# Minibinder design against a cardiolipin synthase N-terminal domain-containing protein

The target was a cardiolipin synthase N-terminal domain-containing protein from Cytophagales.

Target sequence: MNLVMPPWAWLALLGLLPWLFTVWHIRSGEFPGRWERRRWFNTVTYLPIIGMWQYWTSGVHRRNLSH

Starting binder: NEKEEERLIKRIQIIFLKIYRELLKKIGEKILEIIEEIYYIAKERGGPPGVLKAIEPAKDLVMGLIFWTDIQLEIAIYILEND

Co-folded model of the target and the binder:
Amino acid sequence: MNLVMPPWAWLALLGLLPWLFTVWHIRSGEFPGRWERRRWFNTVTYLPIIGMWQYWTSGVHRRNLSH
Amino acid sequence: NEKEEERLIKRIQIIFLKIYRELLKKIGEKILEIIEEIYYIAKERGGPPGVLKAIEPAKDLVMGLIFWTDIQLEIAIYILEND
Repeated sequence: MNLVMPPWAWLALLGLLPWLFTVWHIRSGEFPGRWERRRWFNTVTYLPIIGMWQYWTSGVHRRNLSH
Repeated sequence: NEKEEERLIKRIQIIFLKIYRELLKKIGEKILEIIEEIYYIAKERGGPPGVLKAIEPAKDLVMGLIFWTDIQLEIAIYILEND
């Protein structure tokens, strides 16, 4: 099998899917703070690993406030 | 007014993301240069065999991170510019 792209490129492209899903999830909802959606977008964009971890453990509970 | 404030903040976001994207590229390129220097020194001076074996995976990892972050930041900037 001959791949057109190097192996690291394929792994990188697959790694984009979690980030894209997280960004979609942030942007599709509402947050209680005035700047909170923008803050979560920036957090997951500048620090993808730490940001996504923080969002899915804490920030996601603030989306579309149902508490 | 709030609409103008939001536009200004978004433009600032875009500028900083573009700066950050370029900074990460330069850092990544520098890291690759350092890895190549380590390889060359270890090769000529008879460095540990584990170092020589680790060079290609290390370069692959760094190249993948540079590629990943560049595409990620490009998409993030695109989203903000077309928001």

All structures and outcomes here were computed, and none was tested experimentally.

## Round 1

The starting binder received E2M, E6M, D60G and A76I. E2 had grazed target R34, while E6, D60 and A76 had rested against target W35, W8 and W19, respectively. The mutations were predicted to weaken binding greatly, and no reliable complex emerged. Branched isoleucine may have crowded the space beside target W19.

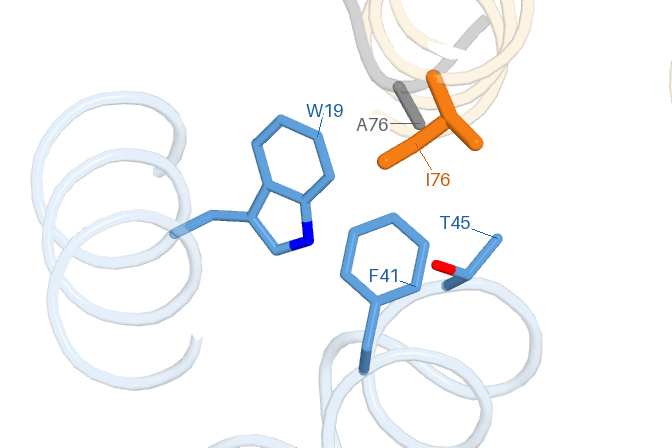
A76I (old side chain gray, new orange) with target W19, F41 and T45 (blue). These views use one predicted model apiece and draw its polar contacts as dashes; the discussion ignores those that don't recur across predictions.

## Round 2

I9V, Q13E, D60G and Q72R were applied to the starting binder. I9 had touched target W35 and R38, Q13 had hydrogen-bonded to target R38 and N42, and D60 had met target W8. Q72 had lain against target W19 and bonded to the T45 backbone.

Binding was expected to increase, and this variant became the parent sequence. E13 formed a salt bridge with target R38 while keeping the N42 bond. R72 kept its predecessor's contacts and also reached target L16 and P48, though V9 and G60 made less contact. Charge pairing and arginine's long aliphatic stem plausibly helped, but neither was tested alone.

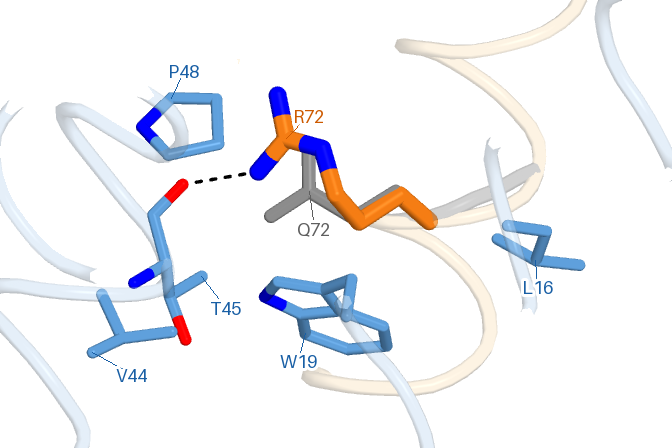
Q72R with target L16, W19, V44, T45 and P48.

## Round 3

This round combined E13N, Y20R, F67H and I71T. E13 had engaged target R38 and N42; Y20, target Y46; F67, target W8, A9 and L13; and I71, target L16. With these in place, predicted binding fell sharply, leaving no dependable pose. Losing the salt bridge while making hydrophobic contacts more polar was a likely cause.

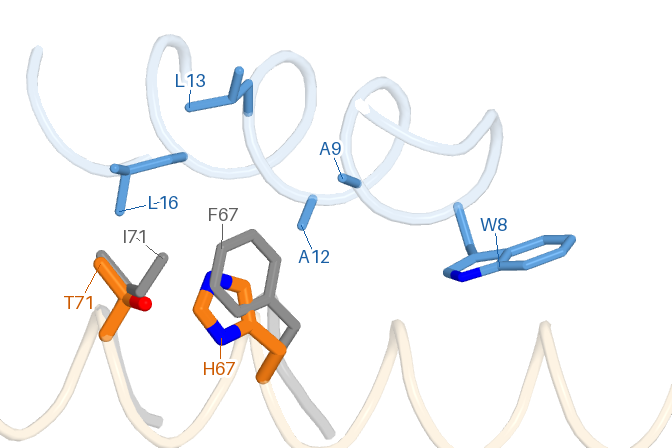
F67H and I71T with target W8, A9, A12, L13 and L16.

## Round 4

The mutations were L17P, Y20M, I75N and D83N. L17 and Y20 had both touched and hydrogen-bonded to target Y46, I75 had covered target W19 and L20, and D83 had paired with target R27. The computed verdict was a badly impaired binder that could not be placed with confidence. Proline probably disrupted the first helix, and the asparagines removed a hydrophobic contact and a charge.

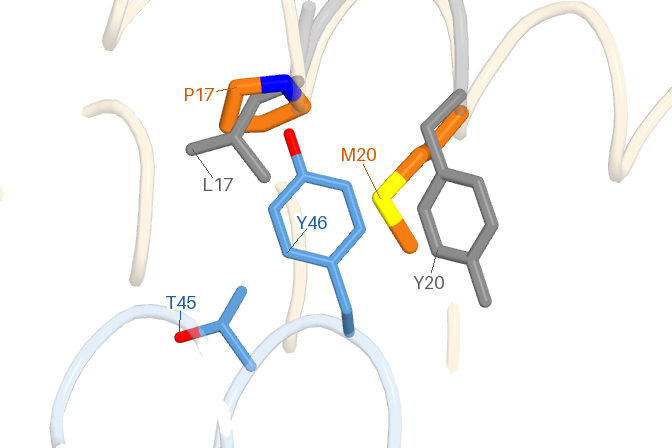
Y20M and L17P, overlaid on the parent's pose, with target T45 and Y46.

## Round 5

E4D, F16G, W68N and R72I came next. E4 had no lasting contact, and F16 had brushed target Y46. W68 had spanned target A12, G15, L16 and P48, and R72 had engaged target L16, W19, P48 and T45.

The variant was predicted to bind worse. N68 hydrogen-bonded to the target A12 backbone and G16 to target Y46, but I72 lost target L16 and the T45 bond, and binder F67 slipped off target A9 and L13. Those losses, or glycine loosening the helix, may have been responsible.

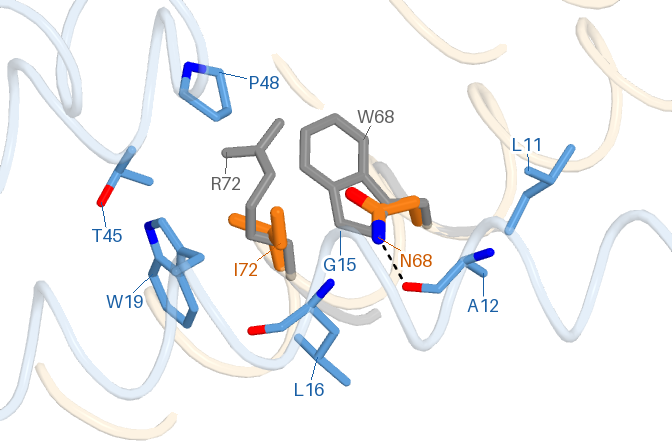
W68N and R72I with target A12, G15, L16, W19, T45 and P48.

## Round 6

G60F, F67V, W68R and A76M were introduced together. G60 had skimmed target W8, F67 and W68 had covered the target helix from W8 to L16, and A76 had faced target W19. The set greatly weakened modelled binding. F60 and M76 added contacts, but V67 made none that lasted, R68 lost target P48 and the G15 backbone bond, and binder I79 and L80 disengaged. Valine was probably too short for position 67.

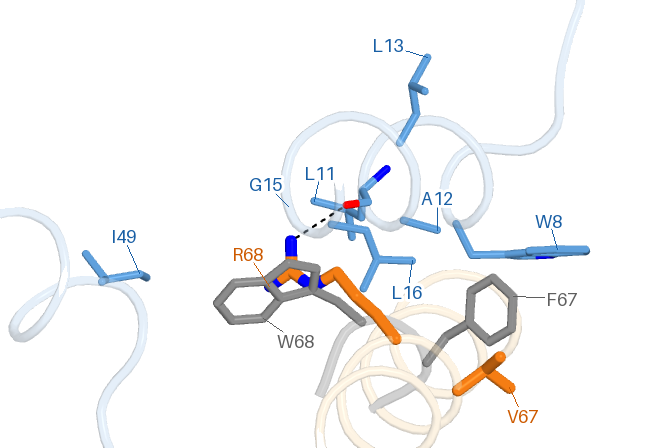
W68R and F67V with target W8, A12, L13, G15 and L16.

## Round 7

This variant carried V9Q, G60F, W68S and A76F. V9, G60 and A76 had sat beside target W35, W8 and W19, respectively, and W68 against target A12, G15, L16 and P48. Binding was expected to drop far below that of the parent sequence, and the pose was unresolved. Phenylalanines at two formerly small positions may have obstructed docking.

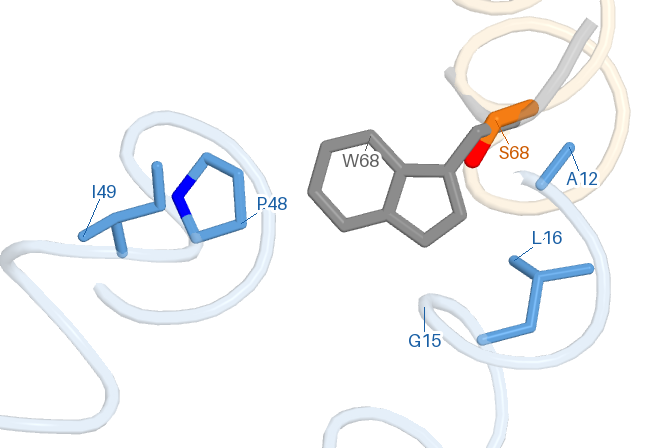
W68S with target A12, G15, L16, P48 and I49.

## Round 8

The round brought L17F, G64A, F67L and W68N. On the target, L17 had contacted only Y46, G64 had grazed W8 and A12, F67 had touched W8, A9 and L13, and W68 had stretched from A12 to P48.

With these mutations, predicted binding rose, and the variant became the parent sequence. F17 spread across target F41, N42, T45 and Y46. A64 and L67 settled against target W8 and A12, with L67 also retaining A9. N68 touched target L16 and hydrogen-bonded to the A12 backbone. The ring at 17 probably filled space that leucine could not, and alanine favors helices more than glycine. W68N had also appeared in round 5, so its value may have depended on its neighbors.

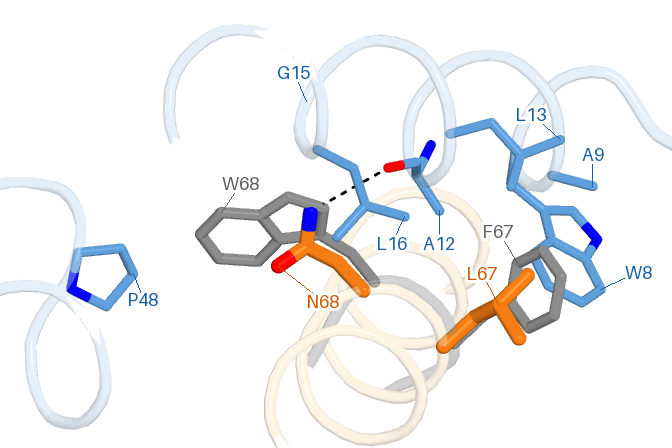
W68N and F67L with target W8, A9, A12, L13, G15 and L16.

## Round 9

F17Y, M63K, I75V and I79E were tried. F17 had occupied the target's F41 to Y46 patch, M63 had touched target W8, I75 target W19 and L20, and I79 target R27 and F41. The prediction was a severely impaired binder with no credible pose. New charges and a hydroxyl at largely nonpolar contacts were likely costly.

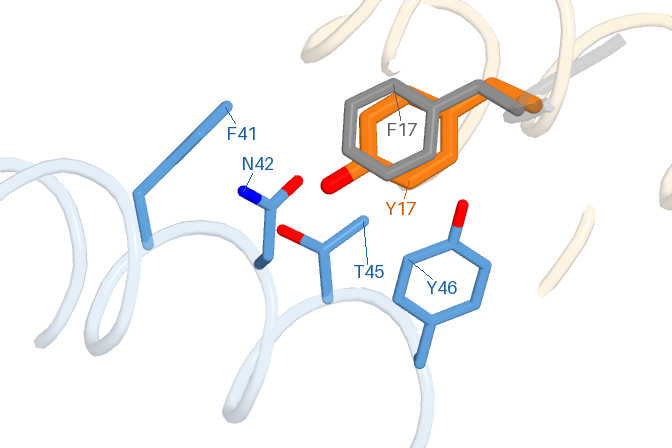
F17Y, overlaid on the parent's pose, with target F41, N42, T45 and Y46.

## Round 10

The mutations were L61R, L67M, N68S and L80G. L61 had no persistent contact, L67 had covered target W8, A9 and A12, N68 had engaged target A12 and L16, and L80 had met target F41. They made the binder bind worse in the prediction. M67 preserved leucine's contacts, but S68 lost the A12 backbone bond and L16, and G80 released F41. The shorter side chains probably accounted for the decline.

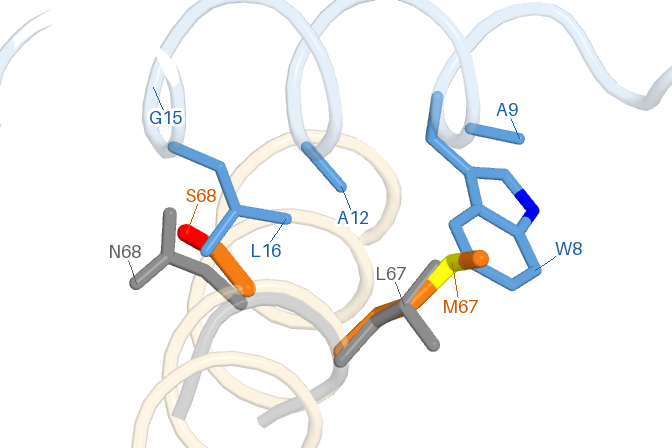
L67M and N68S with target W8, A9, A12, G15 and L16.

## Round 11

This round combined K10M, F17E, G60I and I75L. K10 and G60 had lightly touched target R38 and W8, respectively. F17 had covered the target's F41 to Y46 patch, and I75 target W19 and L20. The set markedly weakened predicted binding. I60 gained target P7, but E17 kept only Y46 and L75 only W19. A carboxylate seemed a poor substitute for a ring beside aromatic residues.

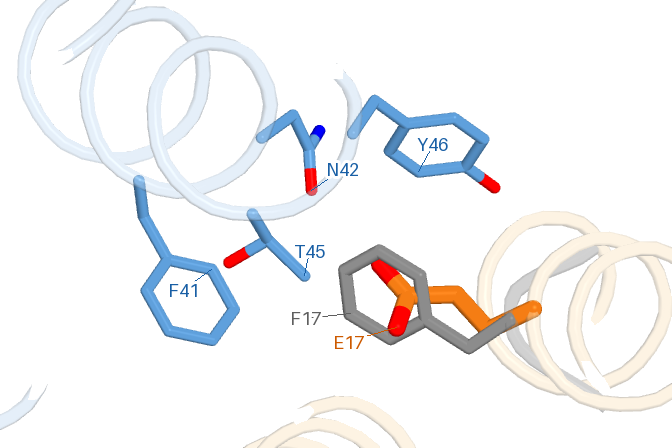
F17E with target F41, N42, T45 and Y46.

## Round 12

E6M, F16P, M63Q and A76L were made. E6, M63 and A76 had leaned on target W35, W8 and W19, respectively, while F16 had only brushed target Y46. Binding was expected to decrease steeply, and no trustworthy complex formed. A mid-helix proline was an obvious suspect, though every enlargement of A76 had also accompanied a large loss.

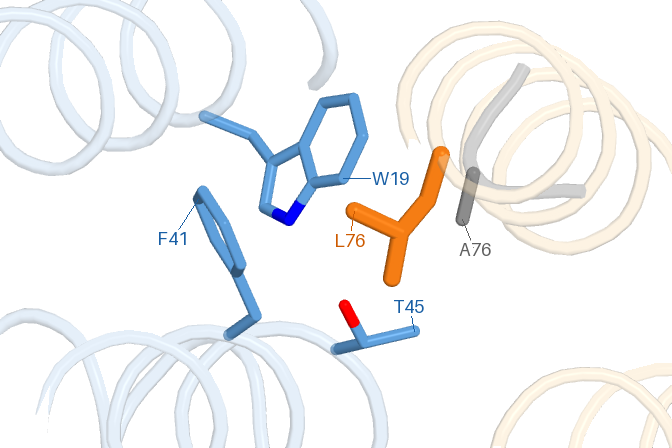
A76L with target W19, F41 and T45.

## Round 13

The variant contained E2D, F17W, G60R and L73M. E2, G60 and L73 had marginal contacts with target R34, W8 and T45, respectively, and F17 had filled the target's F41 to Y46 patch.

With these in place, computed binding fell a long way. W17 kept the patch and hydrogen-bonded to target Y46, and R60 and M73 made firmer contacts. Binder E5 lost its salt bridge to target R34 and binder L80 left target F41, but the contacts did not clearly explain so large a drop.

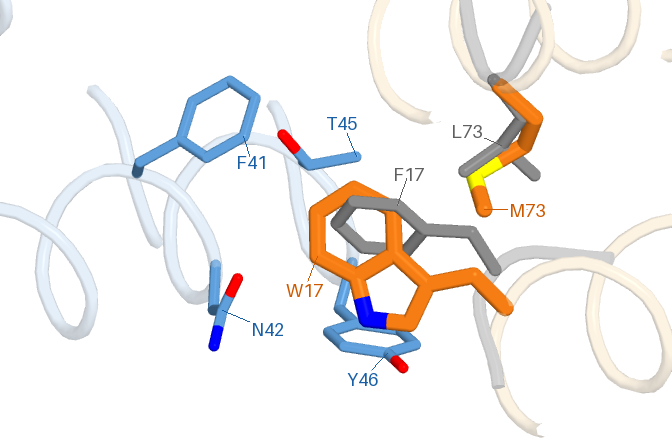
F17W and L73M with target F41, N42, T45 and Y46.

## Round 14

F17Y, I71P, A76I and I79Q were combined. On the target, F17 had covered the F41 to Y46 patch, I71 had touched L16, A76 W19, and I79 R27 and F41. The modelled result was a much poorer binder whose position was uncertain. Proline probably distorted the second helix, obscuring any effect of the tyrosine.

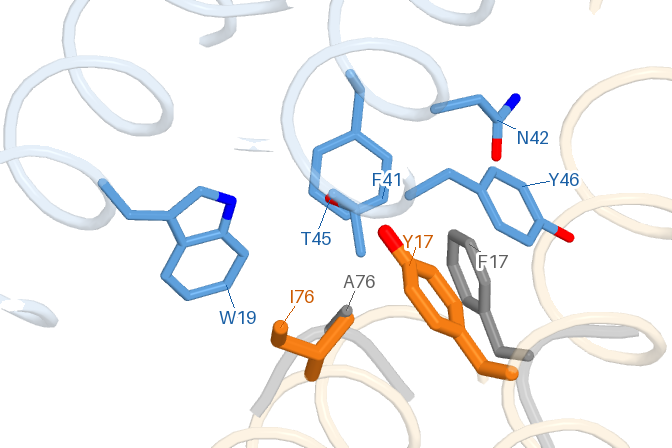
F17Y and A76I, overlaid on the parent's pose, with target W19, F41, N42, T45 and Y46.

## Round 15

Next came N68A, R72L, I75E and L80E. N68 and R72 had hydrogen-bonded to the target backbone at A12 and T45, I75 had lain on target W19 and L20, and L80 on target F41. The variant was predicted to bind far worse, with no convincing pose. It removed both bonding side chains and put acids opposite hydrophobic surface, either of which could have hurt.

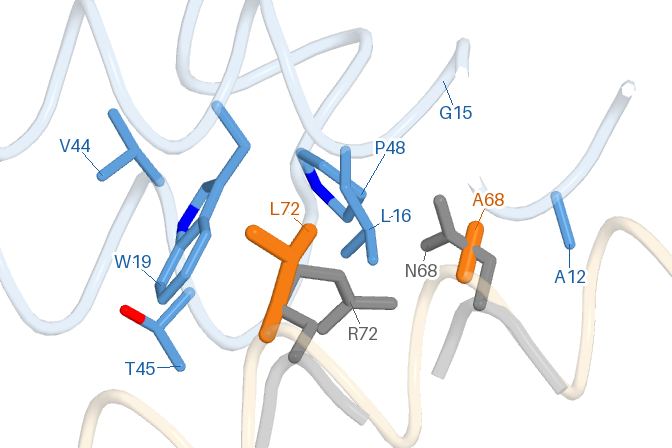
R72L and N68A, overlaid on the parent's pose, with target A12, L16, W19, T45 and P48.

## Round 16

The mutations were F16S, F17I, L61D and I79Q. F16 had skimmed target Y46, F17 had covered the adjoining patch, L61 had no stable contact, and I79 had touched target R27 and F41. They strongly weakened predicted binding, and docking was unreliable. Stripping hydrophobic bulk may have harmed both the interface and the binder's fold.

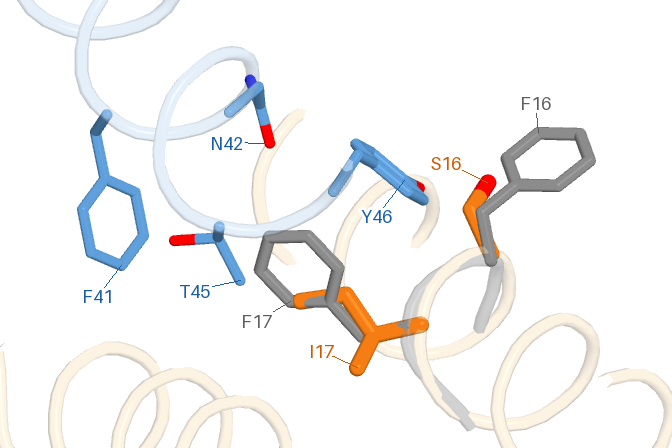
F17I and F16S, overlaid on the parent's pose, with target F41, N42, T45 and Y46.

## Round 17

Y20H, V51T, E56R and R72I were introduced. Y20 had touched target Y46 and bonded to its backbone, and R72 had touched target W19 and P48 and bonded to the T45 backbone. V51 and E56 had no lasting contacts.

Binding was expected to decrease relative to the parent sequence. H20 and I72 stayed against their partners, but both hydrogen bonds disappeared. As in round 5, this suggested that nonpolar contact alone was not enough at position 72.

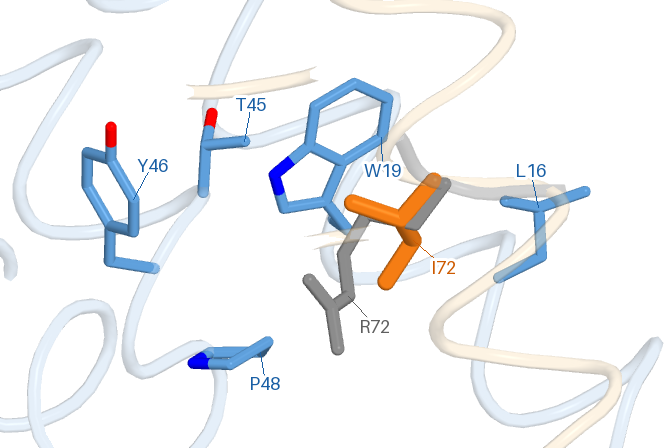
R72I with target L16, W19, T45, Y46 and P48.

## Round 18

This variant carried F16I, F17N, I79V and L80P. F16 had grazed target Y46, F17 had covered the F41 to Y46 patch, I79 had touched target R27 and F41, and L80 target F41. With these changes, predicted binding fell heavily. I16 pressed against target Y46 and V79 kept its contacts, but N17 and P80 were left with backbone hydrogen bonds to target Y46 and R27. These apparently could not replace the hydrophobic coverage.

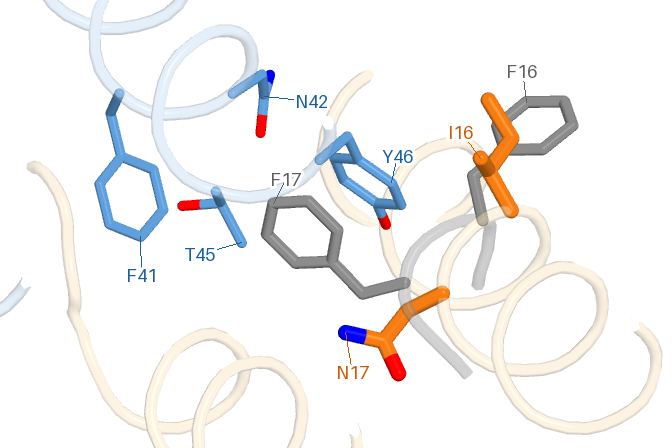
F17N and F16I with target F41, N42, T45 and Y46.

## Round 19

F17H, N68D, L80P and D83G were applied. On the target, F17 had covered the F41 to Y46 patch, N68 had bonded to the A12 backbone, L80 had touched F41, and D83 had paired with R27.

The computed verdict was a greatly impaired binder. H17 engaged only target Y46, D68 shifted its bond to the target L16 backbone, P80 moved onto target R27, and G83 lost the salt bridge. Uncovering target F41 and losing the charge pair probably both contributed.

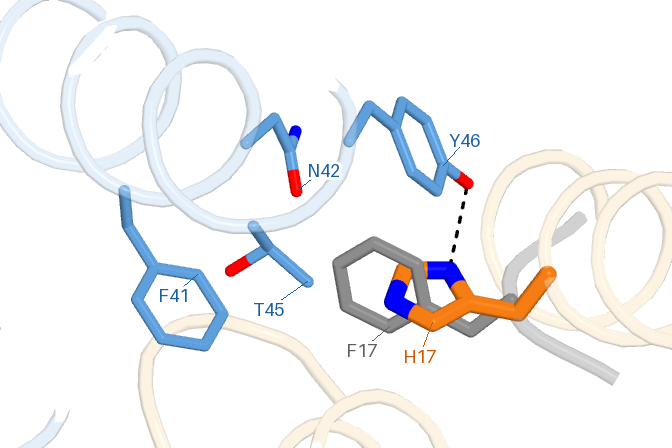
F17H with target F41, N42, T45 and Y46.

## Final design

The best design came from round 8 and carried I9V, Q13E, L17F, D60G, G64A, F67L, W68N and Q72R. It was predicted to bind better than the starting binder, with a confidently modelled interface.

Final sequence: NEKEEERLVKRIEIIFFKIYRELLKKIGEKILEIIEEIYYIAKERGGPPGVLKAIEPAKGLVMALILNTDIRLEIAIYILEND

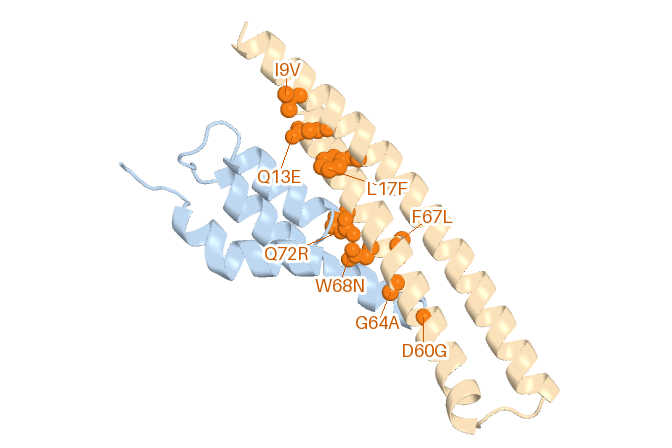
The final complex, with the target pale blue, the binder pale orange and mutated side chains as orange spheres.

## What the predictions favored

Mutations always came in groups, so these preferences are inferences. On the binder's first helix, the predictions favored phenylalanine at 17 across target F41, N42, T45 and Y46, and tyrosine at 20 to bond to the Y46 backbone. Every replacement of F17, aromatic or otherwise, accompanied a large predicted loss.

On the second helix, they favored nonpolar M63, A64 and L67 around target W8 and A12, I71 and I75 against target L16, W19 and L20, a small A76 beside target W19, and I79 and L80 over target F41. N68 and R72 combined side-chain contact with hydrogen bonds to the target backbone. Acids at binder positions 5, 13 and 83 matched target R34, R38 and R27.

The predictions argued against prolines within the helices, bulk at 60 or 76, charged or polar replacements at hydrophobic contacts, and giving up the backbone hydrogen bonds at 20 and 72.